User: A lone phenylalanine sits among the lysines on the first helix of my target, the Fur-regulated basic protein FbpA from Bacillales. How does this 78-residue minibinder meet that surface?

Target: MGILLRKAIEKKRNFLINKLINKGVYKKNDIHLFELTLTDLENEYIKISKIEEKESDDHSPCLRVHFI

Starting binder: SDEDDEAFVYFVIIGVRLSRRFVKKLGKSLSTEQLGMMVFATSRRILGPETARFVRKNEPMLRALAIEMVEEARKRLQ

A model of the two together, with the target as the first chain:
């Protein structure tokens, strides 16, 4: 994996974790946030932001994002 | 800023998804650089005009990142 992509994924992960902590979410199914996969973190963030695309493909997150 | 960080995170989410789709559909027809530029341009359009300043400020890095996303998508499909 290239260096730019590795750093971008790390920044994305930290951003999602921080957003979930600020919303009072610290665990999912007794798994601490730092142990969740990036896909799990994305799905949790989508749930709490009320942004969700139920018909997205199996390997991609929902891309219908509302910018206020 | 928090707004720039959010725009960046959405670019990553969109770009990884697009890179997988474009490699599947066009990977045998287009180069990694060509696909990367498509990922960048399409992600910019999806993010919308509100992020235009962020995208302009970071364009060289975002283009390079899109190329790396295509490279990774090619590896995972092979």
């Amino acid at each position: 994996m290239g260096i730019l992509l590795r750093k971008a994924i790390e920044k994305k992960r930290n951003f999602l974790i921080n957003k979930l902590i600020n919303k009072g979410v610290y665990k999912k199914n007794d798994i601490h946030l730092f142990e969740l996969t990036l896909t799990d973190l994305e799905n949790e963030y989508i749930k709490i932001s009320k942004i969700e695309e139920k018909e997205s493909d199996d390997h991609s997150p929902c891309l219908r994002v509302h910018f206020i | 800023s928090d707004e720039d960080d959010e725009a960046f995170v959405y670019f990553v989410i969109i770009g990884v998804r697009l890179s997988r789709r474009f490699v599947k559909k066009l990977g045998k027809s287009l180069s990694t650089e060509q696909l990367g530029m498509m990922v960048f341009a399409t992600s910019r359009r999806i993010l919308g005009p509100e992020t235009a300043r962020f995208v302009r400020k970071n364009e060289p890095m975002l283009r390079a990142l899109a190329i790396e996303m295509v490279e990774e998508a090619r590896k995972r499909l092979q």

Reply: Every structure and binding outcome here is computed, with nothing measured. On the binder's first helix, Asp5, Glu6 and Val9 surround that phenylalanine, target Phe15, while Val9, Val12 and Ile13 lie against target Lys12. The binder's third helix covers the target's N-terminal end, including Leu4 and Leu5.

User: Taking that as the parent, what does I13M do in the first helix?

Reply: Predicted affinity is higher, so this variant becomes the parent. Methionine keeps isoleucine's contacts with target Lys12 and Glu42 and adds Phe67 in the target's tail, probably because its unbranched chain reaches farther.

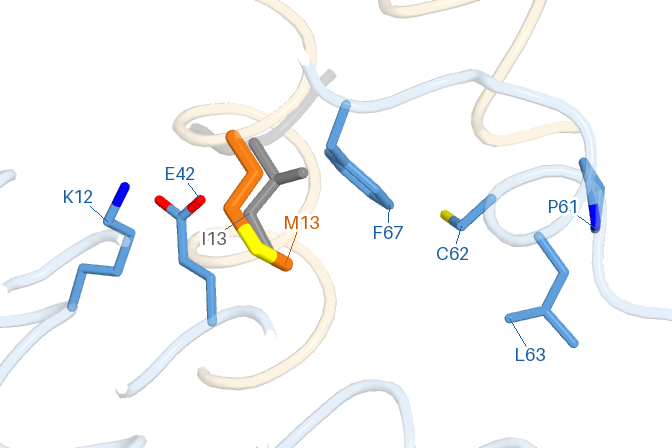
I13M near target Lys12, Glu42 and Phe67, with the old side chain gray, the new one orange and target residues blue. Only one of the repeated predictions is pictured each time, with dashes for its possible hydrogen bonds; only those that persist from model to model count as bonds in the text.

User: What about F8Y with R17H, on the same helix?

Reply: Computed binding goes down, and the parent stays. Tyr8 touches target Ala8 and Lys11 as phenylalanine does. His17 trades arginine's salt bridge to target Glu42 and contact with Phe67 for packing and a backbone hydrogen bond at target Ile68. That may be a poor exchange, but neither substitution is isolated.

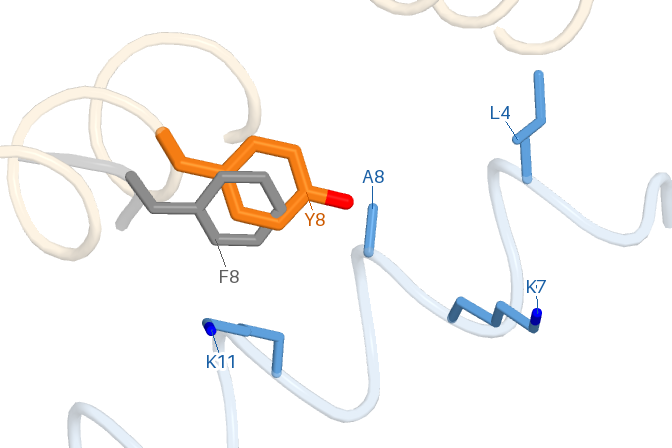
F8Y beside target Ala8 and Lys11.

User: And R17I alone?

Reply: It is expected to reduce affinity sharply. The parent's Arg17 engages target Glu42 and Phe67, whereas this variant has no reliable placement on the target. A branched hydrocarbon may be ill suited to a spot beside an acid.

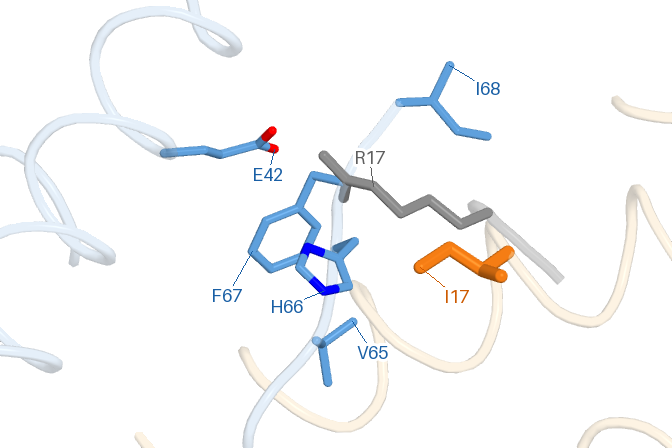
R17I with target Glu42, Phe67 and Ile68.

User: How does Y10I fare with E68Y, in the third helix?

Reply: Predicted affinity is far lower, and the binding geometry is uncertain. In the parent, Tyr10 rests on target Tyr45, and Glu68 hydrogen-bonds to the backbone of target Leu4 and Leu5. A carboxylate suits the exposed amides at the start of a helix, so its loss is a plausible cause.

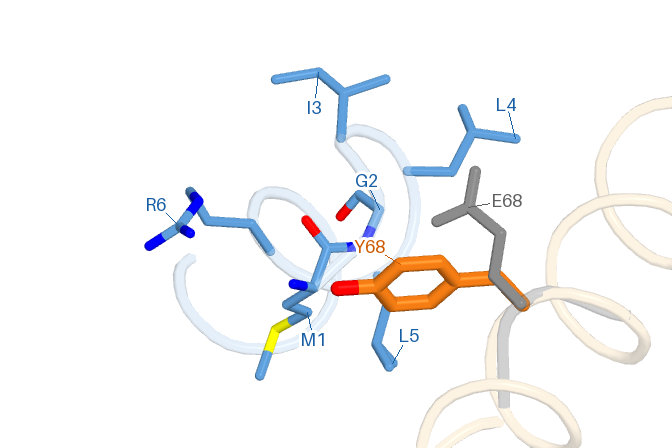
E68Y near target Gly2, Leu4 and Leu5, with the variant laid onto the parent's pose.

User: Suppose Y10I comes with R17K instead?

Reply: That pair is predicted to be harmless but no improvement, so the parent stays. Neither new side chain holds a lasting contact, although the old ones reach target Tyr45, Glu42 and Phe67. The contacts don't explain this tolerance, but it casts suspicion on E68Y in the previous variant.

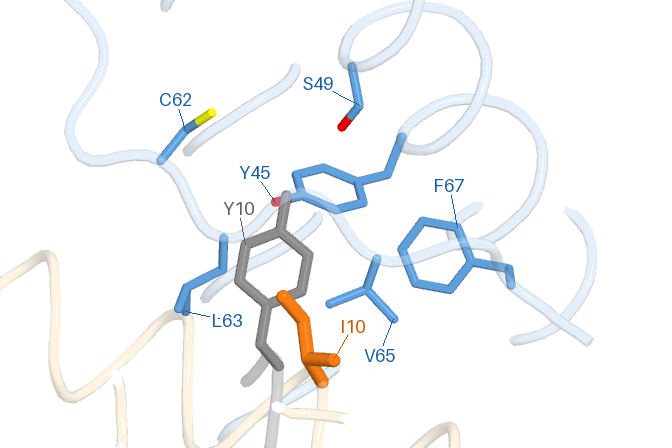
Y10I with target Tyr45, Val65 and Phe67.

User: What does an acid do there, with Y10E?

Reply: Computed binding goes up, and Glu10 is carried forward. It still lies against target Tyr45, now hydrogen-bonds to it, touches target Ile68 and forms a salt bridge with target Arg64. These gains seem to outweigh the loss of salt bridges to target Lys19 and Glu42 as the binder shifts.

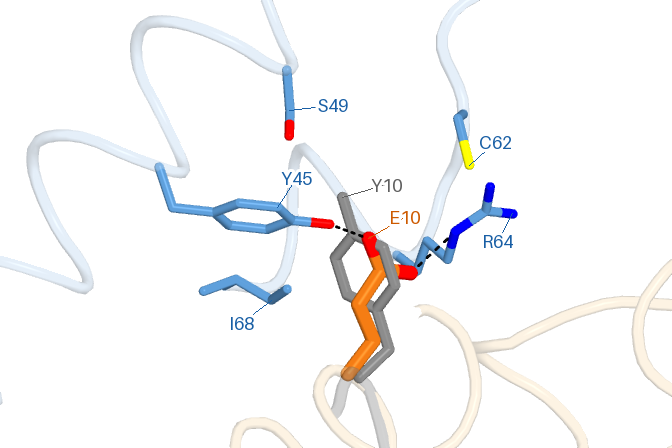
Y10E among target Tyr45, Arg64 and Ile68.

User: How about E6F in the first helix with R76W in the third?

Reply: Together they are predicted to be very harmful. Phe6 still touches target Phe15 but cannot replace glutamate's salt bridge to target Lys19 or hydrogen bond to Tyr45. Binder Arg76 only grazes target Met1, and Trp76 finds no stable partner, so position 6 is the likelier cause.

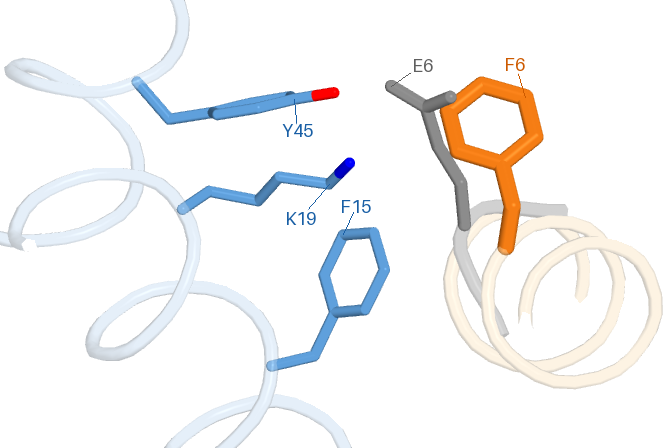
E6F beside target Phe15, Lys19 and Tyr45.

User: And I14L with M69S, on those same two helices?

Reply: Computed binding drops steeply, with no dependable model of the complex. The parent's Ile14 contacts target Phe67, and its Met69 covers target Leu5. A small polar serine would cover that leucine poorly, though the altered shape at position 14 could also matter.

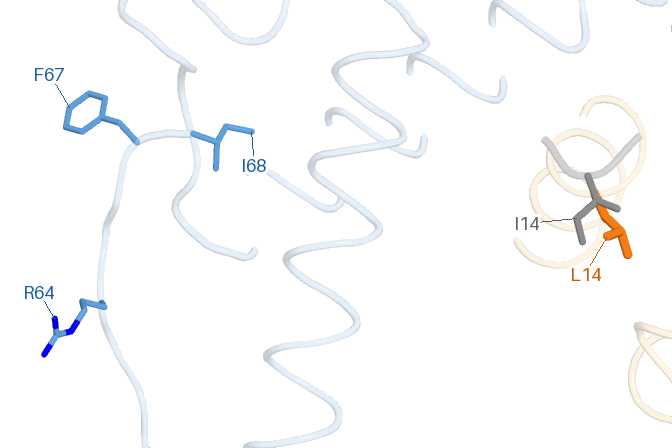
I14L near target Arg64, Phe67 and Ile68.

User: What happens with E10H and V16Q, both in the first helix?

Reply: They are expected to enhance affinity, and both enter the parent. His10 keeps the hydrogen bond to target Tyr45 and swaps target Arg64 and Ile68 for Pro61 and Cys62. Gln16 hydrogen-bonds to target Lys12, where the shorter valine has no consistent partner. Either substitution could supply the gain.

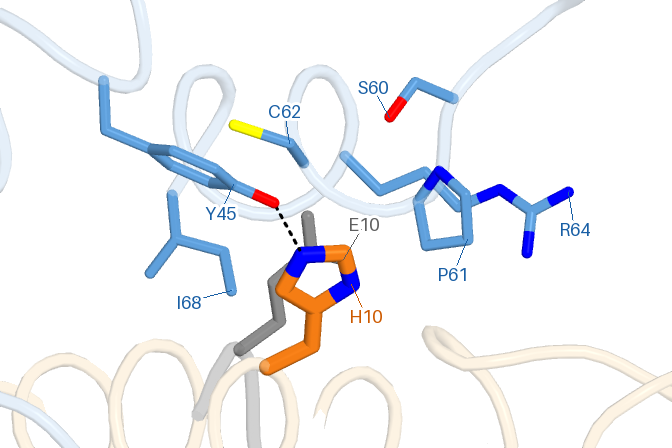
E10H with target Tyr45, Pro61, Cys62 and Arg64.

User: What does R17N do to this parent?

Reply: Predicted affinity is about the same, and Arg17 is retained. Asparagine gives up the salt bridge to target Glu42 and only brushes target Phe67, but binder His10, Met13 and Ile14 all gain contact with that ring, perhaps compensating. The salt bridge appears dispensable.

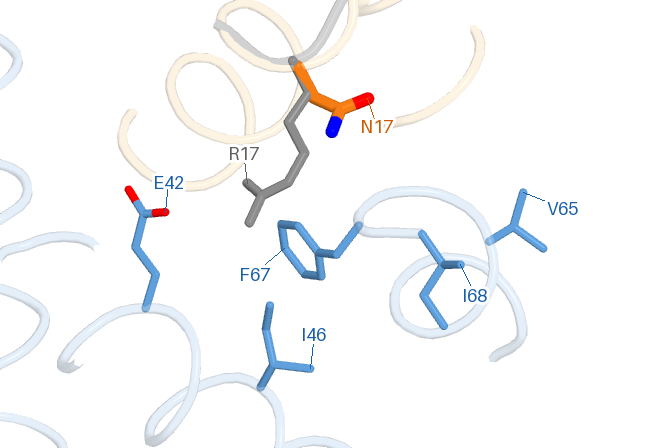
R17N near target Glu42, Val65, Phe67 and Ile68.

User: And V9Q?

Reply: It is predicted to be severely harmful, leaving the binder without a convincing placement. Binder Val9 nestles between target Phe15 and Lys12, where a longer, polar side chain would probably be buried without hydrogen-bond partners.

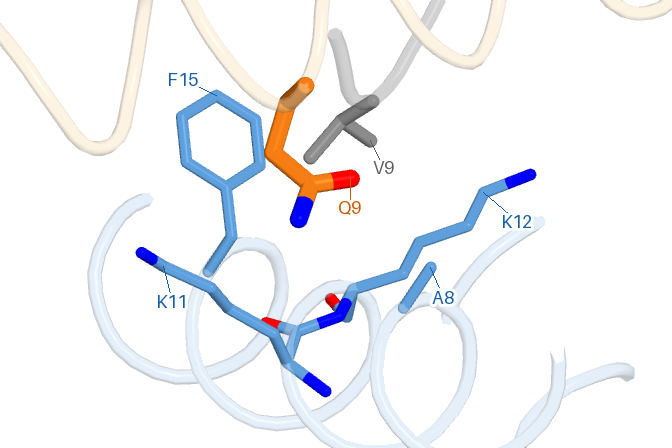
V9Q beside target Lys12 and Phe15.

User: What about I14T?

Reply: Predicted affinity is much lower. Binder Ile14 leans on target Val65 and Ile68, while threonine holds neither, and binder His10 and Arg17 also lose contacts with the tail. Hydrophobic bulk here seems to help seat that loop.

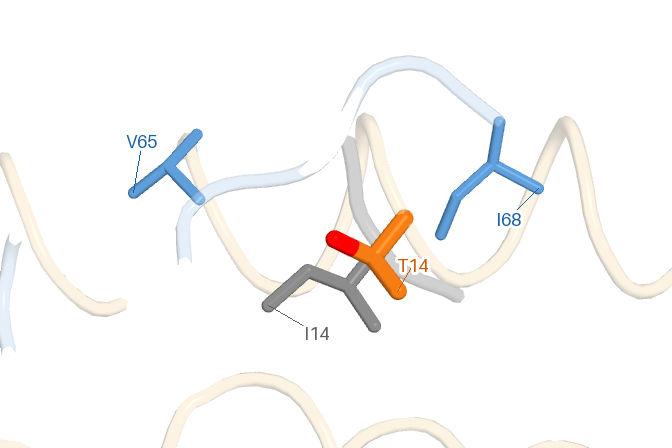
I14T with target Val65 and Ile68.

User: How does H10N do alongside T51N, in the third helix?

Reply: The pair is expected to reduce affinity. Asn10 stays against target Pro61 and Cys62 but loses histidine's packing and hydrogen bond with Tyr45. Binder Asn51 merely skims target Pro61, where threonine has no regular contact. Losing target Tyr45 may contribute, although the Y10I and R17K variant tolerates that loss.

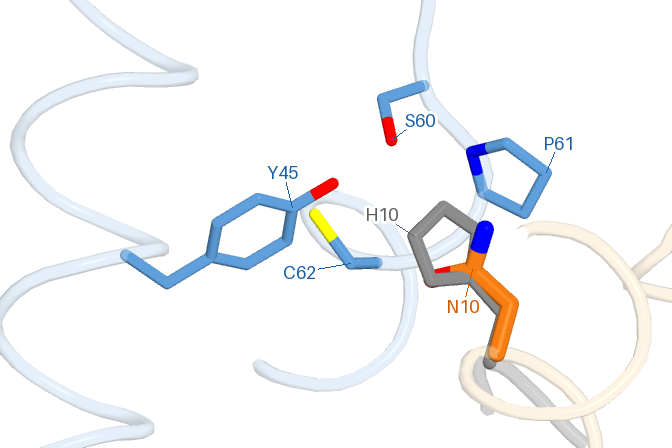
H10N near target Tyr45, Pro61 and Cys62.

User: And Q16E with E33M, in the second helix?

Reply: Computed binding goes up, making this the parent. Glu16 turns glutamine's hydrogen bond with target Lys12 into a salt bridge, despite the like charge of target Glu42 nearby. Position 33 makes no persistent target contact either way, so the charge pair is the likelier explanation, though no variant separates the two.

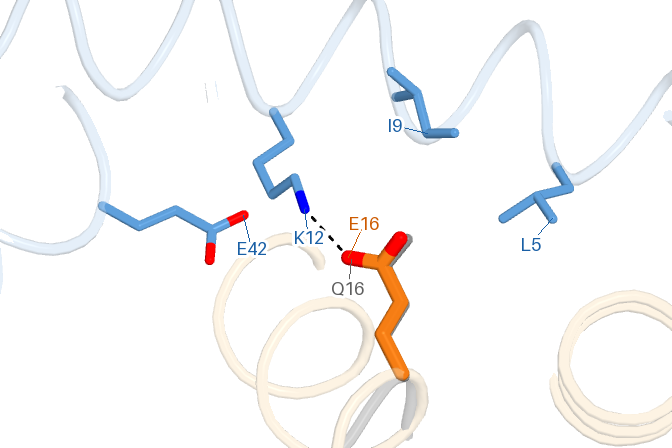
Q16E beside target Lys12 and Glu42.

User: What does M13Y do?

Reply: It is expected to reduce affinity greatly. Binder Met13 fits among target Glu42, Tyr45, Ile46 and Phe67. Tyrosine gains a backbone hydrogen bond to target Ile68 but leaves Tyr45 and Ile46, and binder His10 also loses target Tyr45. The rigid ring apparently cannot follow the space that methionine fills.

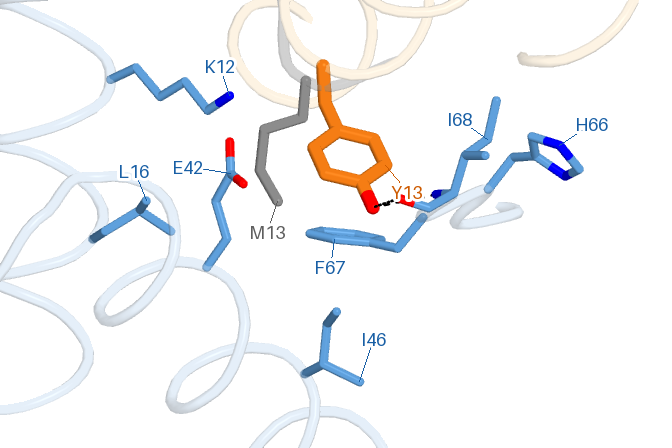
M13Y among target Glu42, Ile46, Phe67 and Ile68.

User: How about V12P with R17Y?

Reply: Computed binding falls a long way, and no trustworthy arrangement emerges. The parent's Val12 touches target Lys12, and its Arg17 meets target Glu42 and Ile68. Proline probably distorts the binder's first helix, and tyrosine may add a poor fit of its own.

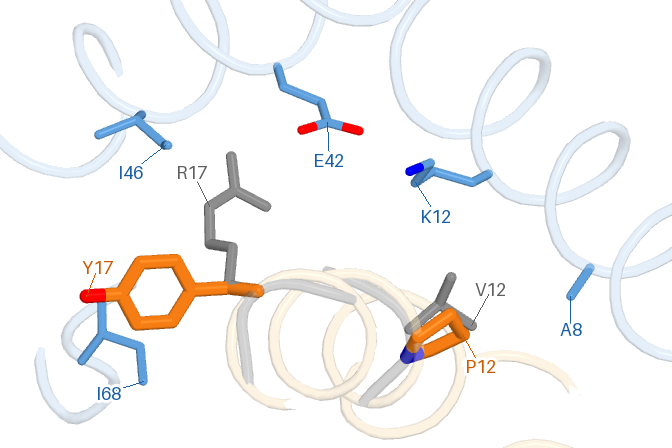
V12P and R17Y near target Lys12, Glu42 and Ile68, with the variant laid onto the parent's pose.

User: And V9W with E68L?

Reply: Predicted affinity is far lower, with the binder's position unresolved. Tryptophan may overfill valine's niche between target Lys12 and Phe15, while leucine cannot make glutamate's hydrogen bonds to the backbone of target Leu4 and Leu5. Either could be enough.

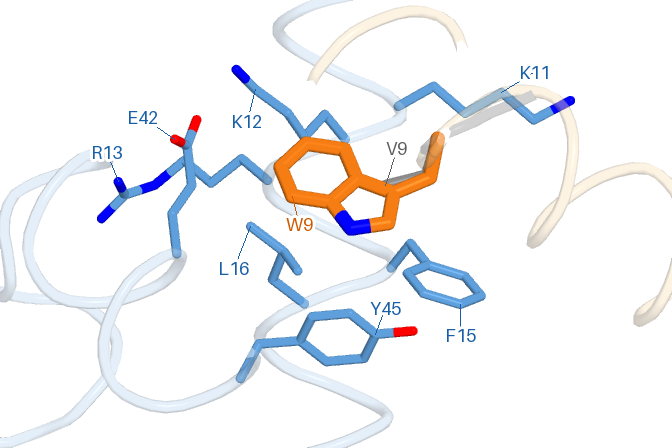
V9W near target Lys12 and Phe15, with the variant laid onto the parent's pose.

User: Which variant is best overall?

Reply: It is the one carrying Y10H, I13M, V16E and E33M relative to the start. Its predicted affinity is far higher than the starting binder's, and its interface is modelled with confidence.

Sequence: SDEDDEAFVHFVMIGERLSRRFVKKLGKSLSTMQLGMMVFATSRRILGPETARFVRKNEPMLRALAIEMVEEARKRLQ

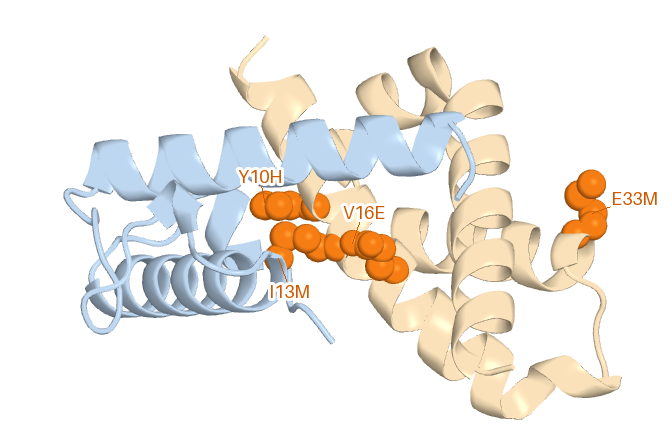
The whole final complex, with the target pale blue, the binder pale orange and side chains that differ from the start as orange spheres.

User: So what does this target want from a binder?

Reply: The predictions favor an unbroken first helix with compact hydrophobic residues, Val9 and Val12, against target Lys12, and with Val9 also meeting target Phe15. They favor flexible Met13 between the target's Glu42, Tyr45, Ile46 and Phe67, and hydrophobic Ile14 against its tail. Around that core, they prefer glutamate or histidine at binder position 10 to hydrogen-bond with target Tyr45, and probably an acid at 16 for target Lys12. Binder position 17 accepts arginine, lysine or asparagine in the settings tried.

Paired substitutions suggest, less firmly, keeping binder Glu6 beside target Phe15, and binder Glu68 and Met69 at the start of the target's first helix. The predictions disfavor glutamine at 9, tyrosine at 13, threonine at 14 and isoleucine at 17, and probably also a bulky ring at 9 or proline at 12.